# Fitting an antibody to a bacterial KTSC domain

An aspartate sits on a helix of our target, a bacterial KTSC domain-containing protein, with a serine one turn before it and a methionine one turn after. Our binder, an antibody Fv, faces this mixture of charged, polar and oily surface.

Target sequence: MYMNRIPVSSSNLASVGYDPGTQSLEVEFLHGGIYRYSGVPSSIYDGLMAADSHGTYFDRYVKKAGYSYQKIR

Starting binder: VH: QVQLVQSGAEVKKPGASVKVSCKASGYTSTSRVIHWVRQAPGQGLEWMGYIVMSGDSTNYHQNFKDRVTMTRDTSISTAYMELSRLRSDDTAVYYCARLGLTAEGGLTFDPWGQGTTVTVSS VL: DIVMSQSPSSLSASVGDRVTITCKSSQSVLLEKFGLNVLAWYQQKPGKSPKLLIYWADKLDSGVPDRFSGSGSGTDFTLTISSLQPEDFATYYCQQLFGPYTFGQGTKLEIK

Predicted complex (target, then binder):
Amino acid sequence: MYMNRIPVSSSNLASVGYDPGTQSLEVEFLHGGIYRYSGVPSSIYDGLMAADSHGTYFDRYVKKAGYSYQKIR
Amino acid sequence: QVQLVQSGAEVKKPGASVKVSCKASGYTSTSRVIHWVRQAPGQGLEWMGYIVMSGDSTNYHQNFKDRVTMTRDTSISTAYMELSRLRSDDTAVYYCARLGLTAEGGLTFDPWGQGTTVTVSS
Amino acid sequence: DIVMSQSPSSLSASVGDRVTITCKSSQSVLLEKFGLNVLAWYQQKPGKSPKLLIYWADKLDSGVPDRFSGSGSGTDFTLTISSLQPEDFATYYCQQLFGPYTFGQGTKLEIK
């Protein structure tokens, strides 16, 4: 199943997608690149989507949290 | 402060549909995700699903997936929940709630709408 | 779904009593990388919508009286009212926000 990403209003992020079955978070950056983060609880995705600043939340709760990731495009 | 104001009470017959509205007033830039929760008389709270206001993304609980549709009209800061093929056990108070973050980053449902009573009777 | 089980289903207590309500989840709601339990407590009075009391299992929401407290970790959580007041007559719900969201069945607190 393809992961659907939702466009977001952010200075760094273009779109965000989440698959709760695989706990995979996909992030597309405005400057290119799509990254898939593994082992991300759905509450992290929900907080990201609820946040006023998607970029600030992503940095604190995904990037600095140290989830494994790979560039997928 | 953000307030969620819901549409008025509805009386429906089995087999009909109901569409409940939830309008965010006050500070609309923080109403990014709206959840729907219902409560049957004398019963607990049952999560139904959510809609992301900035796009077409929805997530429905499996129990409602076949009968619920959540939509939004961002021009009036309003979310909608439509439940079809109503049964008597769909009689409940239906709440909308904002998925919010506290100042410390805690995930919460706050605020809640006032609730919309839907009565399904033959 | 993560099942949330509250106990007791109801209780009666007097003004001034210490009241303890428990909530157990069928699996951990701990965000291990942060040491944070994604668990909230709500108060609901008859005819009213739920009101947030506690988030992250033990953090009081702004404006909530300090007689309310939360504790626990992983799967076992407790809401405590240290000195029950007449306005505390309500039903209390726990909720996990680890996902997908679920609520406990509620605990009805009646004042004797």
């Amino acid at each position: 199943m393809y992961m659907n990403r939702i466009p977001v209003s952010s200075s760094n992020l273009a779109s965000v997608g989440y698959d709760p079955g695989t706990q995979s978070l996909e992030v597309e950056f405005l400057h290119g690149g799509i990254y898939r983060y593994s082992g991300v609880p759905s509450s992290i995705y929900d907080g990201l989507m609820a946040a006023d600043s998607h970029g600030t939340y992503f940095d604190r709760y995904v990037k600095k949290a140290g989830y494994s990731y790979q560039k997928i495009r | 402060q953000v307030q969620l104001v819901q549409s008025g009470a509805e009386v429906k017959k089995p087999g009909a549909s109901v569409k409940v509205s939830c309008k965010a007033s006050g500070y609309t830039s923080t109403s990014r995700v709206i959840h729907w929760v219902r409560q049957a008389p004398g019963q607990g709270l049952e999560w139904m699903g959510y809609i992301v206001m900035s796009g077409d993304s929805t997530n429905y609980h499996q129990n409602f997936k076949d009968r619920v549709t959540m939509t939004r009209d961002t021009s009036i800061s309003t979310a909608y929940m439509e439940l079809s093929r109503l049964r008597s056990d769909d009689t409940a108070v239906y709440y909308c709630a904002r998925l919010g973050l506290t100042a410390e980053g805690g995930l919460t449902f706050d605020p809640w709408g006032q609730g919309t009573t839907v009565t399904v009777s033959s | 779904d993560i099942v949330m089980s509250q106990s007791p289903s109801s209780l009666s207590a007097s003004v001034g009593d210490r009241v303890t309500i428990t909530c157990k989840s069928s699996q951990s709601v701990l965000l291990e990388k942060f040491g944070l339990n994604v668990l909230a407590w709500y108060q609901q009075k008859p005819g009213k919508s739920p009101k947030l009391l506690i988030y992250w299992a033990d953090k009081l929401d702004s404006g909530v009286p300090d007689r309310f407290s939360g504790s626990g970790s992983g799967t076992d959580f407790t809401l405590t009212i240290s000195s029950l007041q007449p306005e505390d007559f309500a039903t209390y719900y726990c909720q996990q926000l680890f996902g997908p969201y679920t609520f406990g069945q509620g605990t009805k607190l009646e004042i004797k």

All structures and outcomes here are predictions from a structural model, plausible but not verified by measurement. Binder residues are marked HC (heavy chain) or LC (light chain), and unmarked residues belong to the target. Numbering is sequential along each chain, not by an antibody scheme. Each candidate makes one replacement in the running best, and only improvements carry forward.

## 1. HC position 99

Is binding enhanced by L to E at position 99 of HC? No, predicted binding is greatly diminished.

HC L99, in CDR-H3, rests against D46 and A50, whereas the glutamate candidate cannot be placed reliably on the target. Bringing a negative charge up to D46, the helix's aspartate, probably causes repulsion.

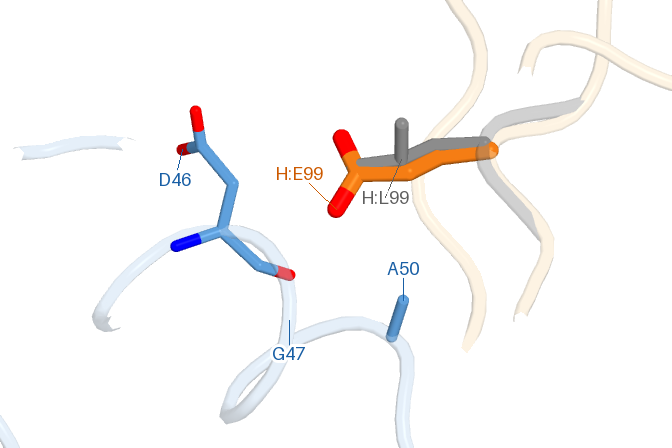
HC L (gray) to E (orange) at position 99, overlaid on the earlier design's pose, with target D46, G47 and A50 in blue. Only one of the repeated predictions is pictured each time, with dashes for its possible hydrogen bonds; some don't hold up in repeat predictions, and the text doesn't count them.

## 2. HC position 52

With V to I at position 52 of HC, does the binder become less sticky? No, it is predicted to be stickier, and becomes the running best.

In CDR-H2, valine only grazes I6 and M49. Isoleucine, one carbon larger, settles against M49, plausibly filling a hydrophobic gap. Elsewhere, HC R32 gains a hydrogen bond to H54, the HC E104 backbone gains one to Y61, and HC L107 meets G47.

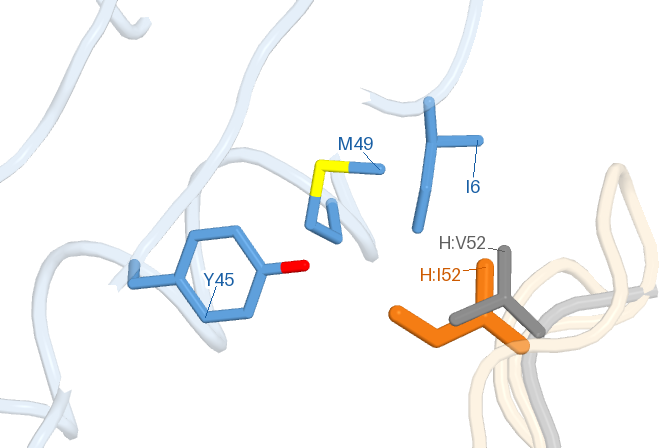
HC V to I at position 52, with target I6, Y45 and M49.

## 3. HC position 107

Does L to I at position 107 of HC gain or lose affinity? It loses predicted affinity.

This CDR-H3 leucine lies across S43, D46 and G47. Isoleucine gives up G47, and HC R32 loses its hold on D52. Both side chains are the same size, so branching nearer the backbone may suit this helix less well.

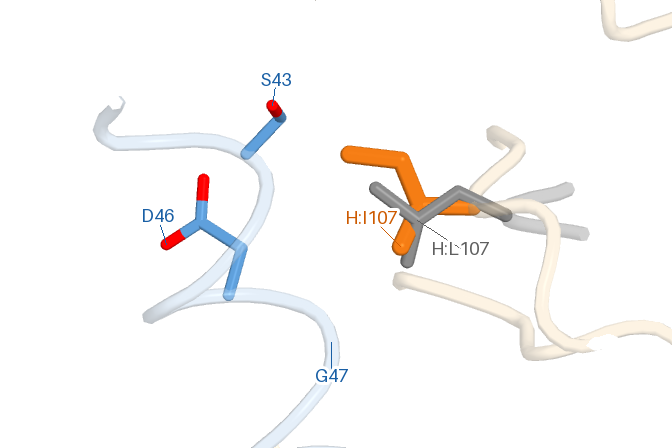
HC L to I at position 107, with target S43, D46 and G47.

## 4. HC position 30

Should we consider T to Y at position 30 of HC a downgrade? No, the model suggests a lateral move.

The CDR-H1 threonine hardly reaches D52. Tyrosine leans on it, but HC R32 stops doing so, and one contact may simply substitute for the other.

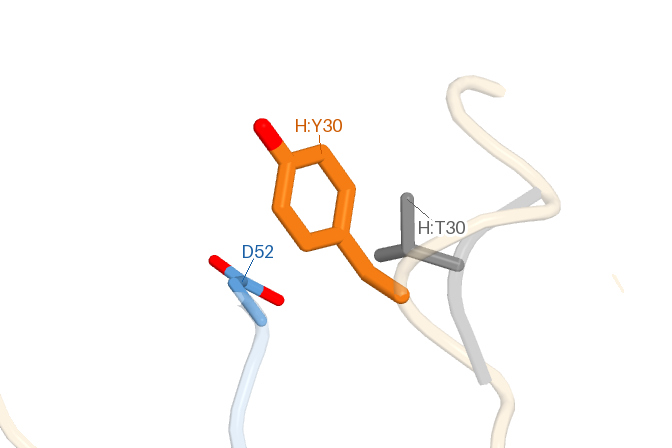
HC T to Y at position 30, with target D52.

## 5. HC position 107

Does L to Y at position 107 of HC enhance binding? No, computed binding falls sharply.

Where leucine fits against S43, D46 and G47, tyrosine yields no dependable bound arrangement. Taken with the isoleucine result, this suggests a snug space that suits leucine's shape and cannot hold a ring.

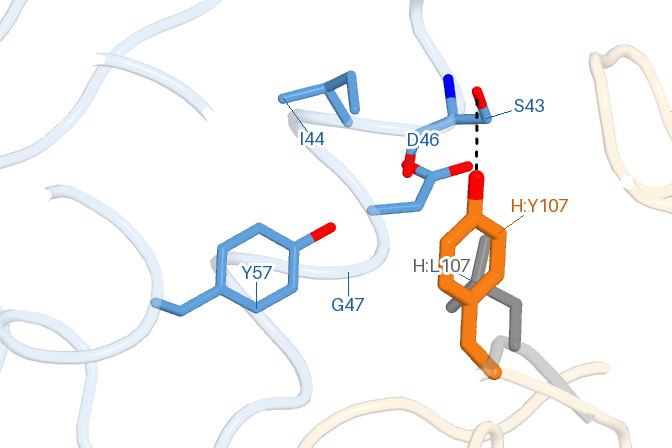
HC L to Y at position 107, with target S43, I44, D46, G47 and Y57.

## 6. LC position 98

Is the binder less sticky with F to I at position 98 of LC? Yes, it is predicted to be less sticky.

This CDR-L3 position keeps its backbone hydrogen bond to S42 and adds one to the backbone of S43. HC L101 picks up A50, while HC R32 lets go of D52. These mixed changes do not clearly explain the decline.

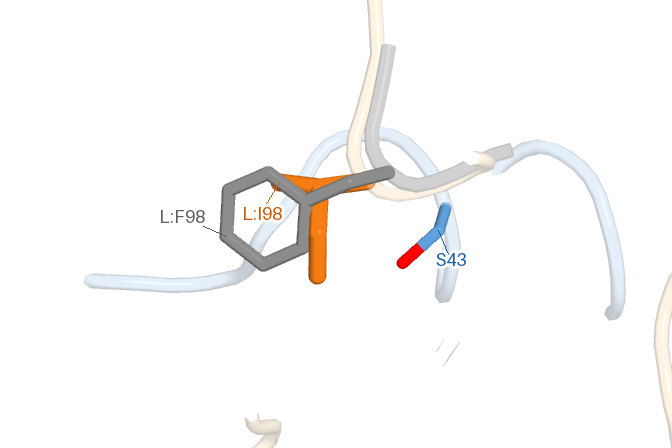
LC F to I at position 98, with target S43.

## 7. HC position 101

Is affinity gained or lost with L to M at position 101 of HC? Modelled affinity is lost.

Both side chains reach from CDR-H3 to G47, A51 and Y57, so the contacts offer no explanation. Methionine is more flexible and may cost more to hold still.

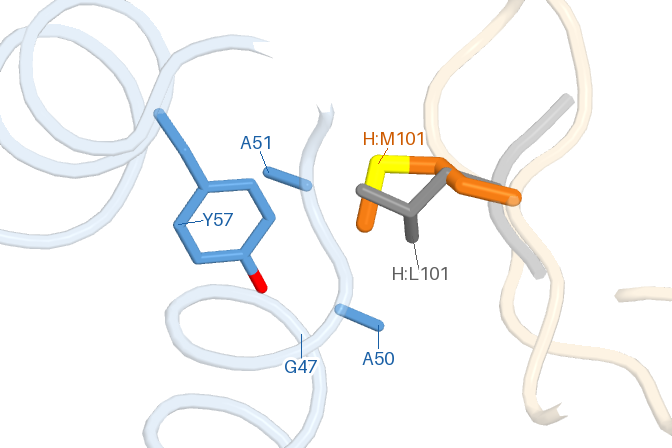
HC L to M at position 101, with target G47, A50, A51 and Y57.

## 8. LC position 97

Is L to R at position 97 of LC a step down from the running best? No, it is predicted to be a step sideways.

Leucine only brushes S43. Arginine presses against it and forms a salt bridge with D46, and HC I52 reaches I6. However, HC L107 loses G47 and LC F98 loses its backbone bond to S42. Those losses, and the cost of stripping water from charges, may cancel the gains.

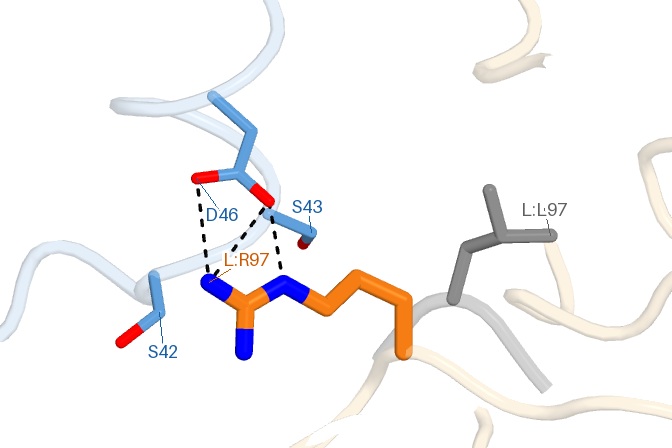
LC L to R at position 97, with target S42, S43 and D46.

## 9. LC position 99

Is binding enhanced by G to D at position 99 of LC? Yes, predicted binding is greatly enhanced, and this candidate becomes the running best.

Glycine scarcely meets S42. With aspartate, this position takes over the backbone hydrogen bond to S42 from LC F98, which now rests on S43. Since the bond uses the backbone, the benefit may come from restraining CDR-L3, as glycine is unusually flexible. The contacts show no role for the charge.

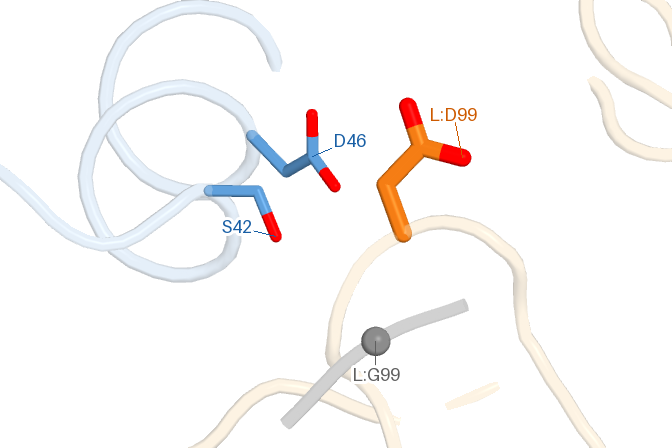
LC G to D at position 99, with target S42 and D46.

## 10. HC position 54

Does S to F at position 54 of HC make the binder less sticky? No, the model makes it stickier, and the replacement joins the running best.

The small CDR-H2 serine just skims P7. Phenylalanine spreads over I6, V8, M49 and H54, and HC L101 adds A50. The ring probably helps by shielding a largely hydrophobic patch where a target loop meets the helices.

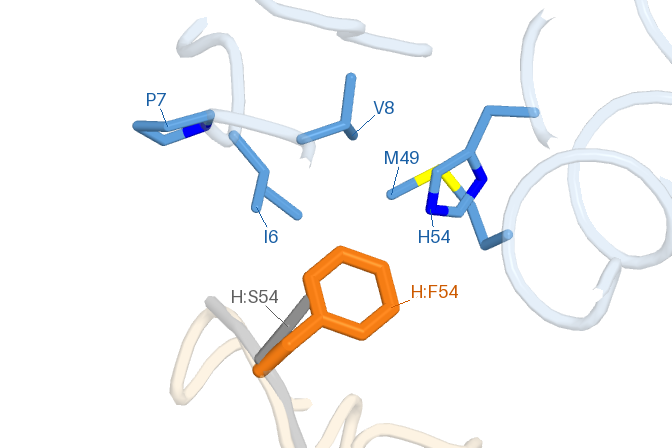
HC S to F at position 54, with target I6, P7, V8, M49 and H54.

## 11. LC position 101

Does Y to Q at position 101 of LC gain or lose affinity? Neither; predicted affinity is about the same.

Tyrosine lies against D46 and hydrogen-bonds to it. Glutamine makes only glancing contact, and HC V33 and HC L101 both lose A50. Apparently even a well-placed hydrogen bond can add little, perhaps because water serves as well.

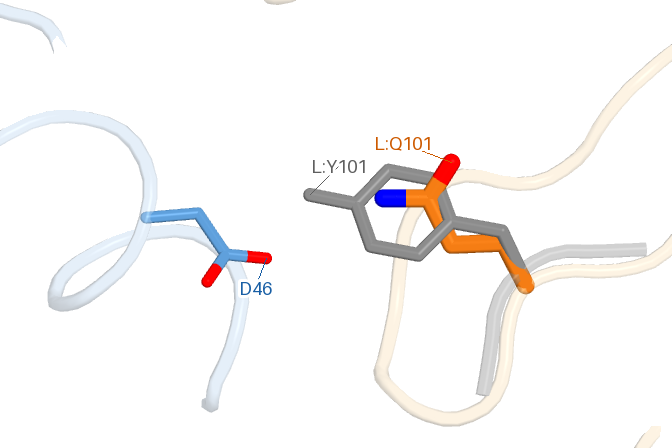
LC Y to Q at position 101, with target D46.

## 12. HC position 104

Should E to Y at position 104 of HC count as a downgrade? No, the prediction is essentially level.

Both residues bond to Y61 through the CDR-H3 backbone, which probably explains why the side chain matters little.

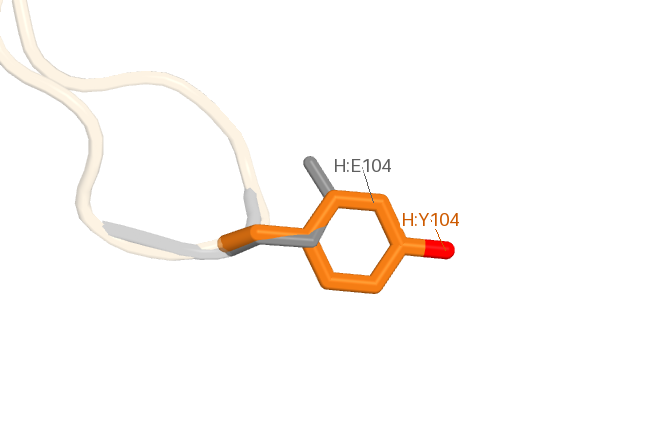
HC E to Y at position 104, with no target residue close enough to be drawn.

## 13. LC position 38

Does V to K at position 38 of LC strengthen binding? No, binding is predicted to be far weaker.

The CDR-L1 valine sits against S43, but with lysine the model finds no convincing way to dock. A long, charged side chain probably lacks room or access to water here.

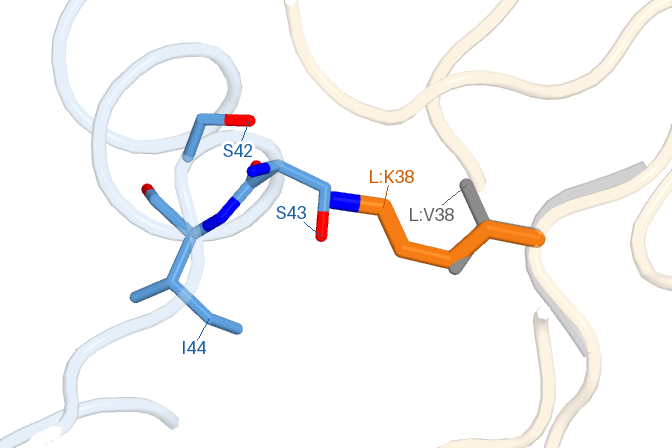
LC V to K at position 38, overlaid on the earlier design's pose, with target S42, S43 and I44.

## 14. HC position 32

With R to N at position 32 of HC, is the binder less sticky? No, it is expected to be about equally sticky.

In the running best, this CDR-H1 arginine only skirts A50 and D52. Asparagine nestles against A50 and hydrogen-bonds to the backbone of M49, A50 and A51, while HC L101 loses A50. The new bonds may merely repay those given up to water.

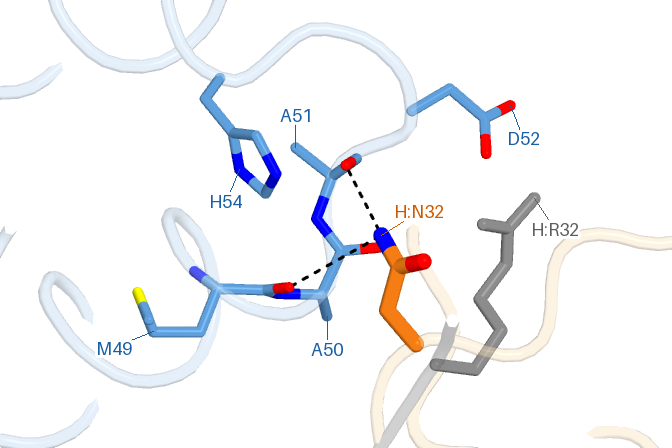
HC R to N at position 32, with target M49, A50, A51, D52 and H54.

## 15. HC position 52

Does affinity rise or fall with I to V at position 52 of HC? Computed affinity falls.

Restoring valine leaves only faint contact with M49, and HC F54 loses I6, M49 and H54. Isoleucine therefore seems both to cover M49 and to support the nearby ring.

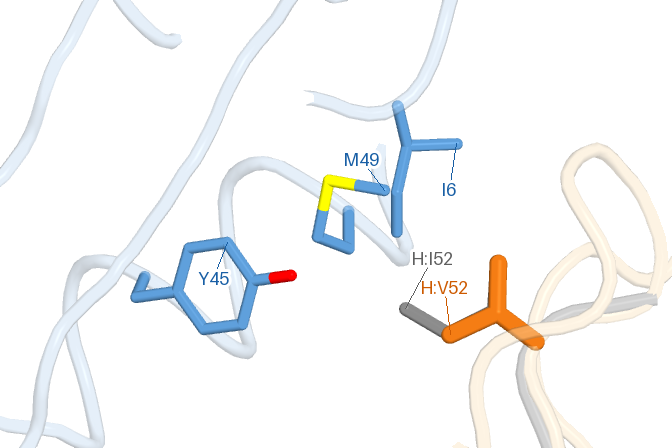
HC I to V at position 52, with target I6, Y45 and M49.

## 16. HC position 50

Would Y to L at position 50 of HC be a downgrade? Yes, a large one is predicted.

Tyrosine has only marginal contact with Y45 and D46, and leucine with D46 alone. So small a difference cannot account for the result. The ring might instead brace the binder's own loops.

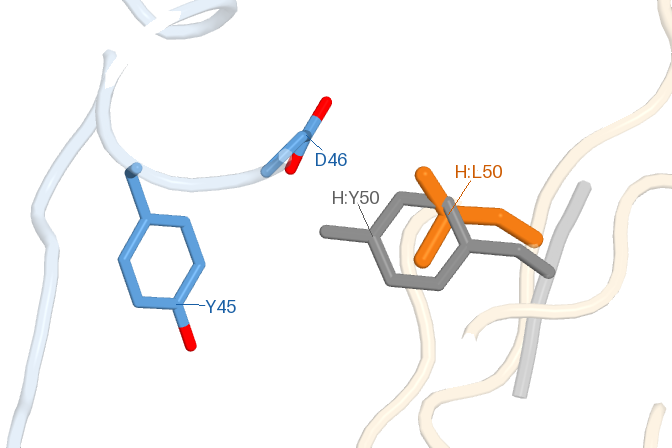
HC Y to L at position 50, with target Y45 and D46.

## 17. HC position 33

Is binding enhanced by V to Y at position 33 of HC? No, modelled binding is severely diminished.

The CDR-H1 valine rests on M49 and A50. Tyrosine keeps both and also touches and hydrogen-bonds to D46. Yet HC I52 loses M49, and HC F54 loses I6 and M49. The larger side chain appears to crowd its neighbors off the hydrophobic patch.

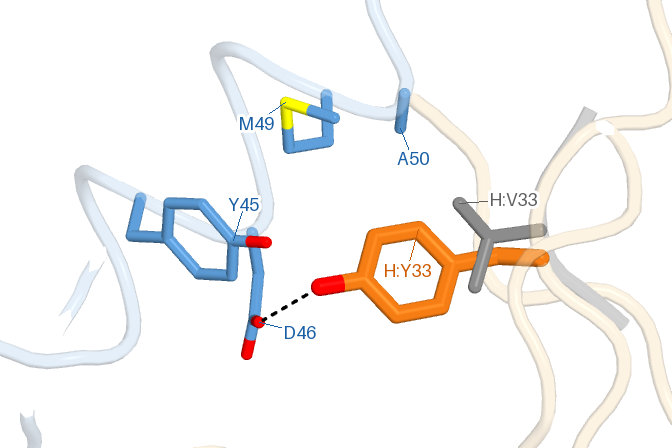
HC V to Y at position 33, with target Y45, D46, M49 and A50.

## What this target wants from a binder

The best design overall is candidate 10, which combines HC I52, LC D99 and HC F54. It is predicted to bind far better than the starting binder, with a confidently modelled interface.

Its sequence: VH: QVQLVQSGAEVKKPGASVKVSCKASGYTSTSRVIHWVRQAPGQGLEWMGYIIMFGDSTNYHQNFKDRVTMTRDTSISTAYMELSRLRSDDTAVYYCARLGLTAEGGLTFDPWGQGTTVTVSS VL: DIVMSQSPSSLSASVGDRVTITCKSSQSVLLEKFGLNVLAWYQQKPGKSPKLLIYWADKLDSGVPDRFSGSGSGTDFTLTISSLQPEDFATYYCQQLFDPYTFGQGTKLEIK

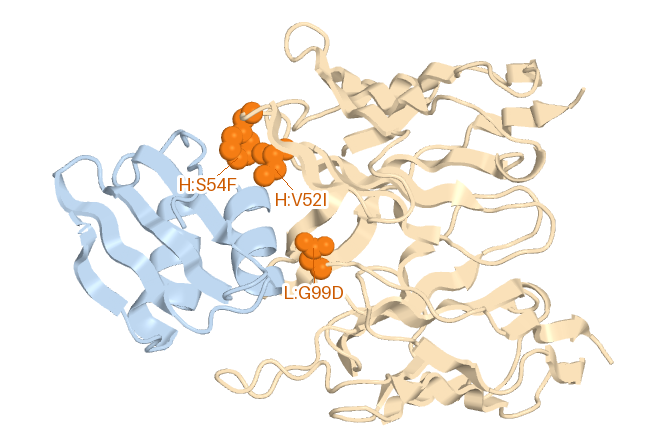
The whole final complex, with the target pale blue, the binder pale orange and the side chains that differ from the start as orange spheres.

The predictions favor hydrophobic cover around M49: isoleucine at HC 52, an aromatic ring at HC 54 that extends to I6, V8 and H54, and a compact valine at HC 33. Along the surface from S43 to A51, they favor leucines at HC 99, HC 101 and HC 107, with valine at LC 38. Near P41 and S42, they prefer phenylalanine at LC 98 and aspartate over glycine at LC 99. They also favor keeping HC Y50, despite its light contact.

The replacements to avoid, by these predictions, put charge at HC 99 or LC 38, add bulk at HC 33 or HC 107, or reshape the CDR-H3 leucines even modestly. HC 30, HC 32, HC 104, LC 97 and LC 101 each tolerate the one alternative tried. Although D46 invites salt bridges and hydrogen bonds, the modelled gains seem to come from close nonpolar fit and a well-placed backbone.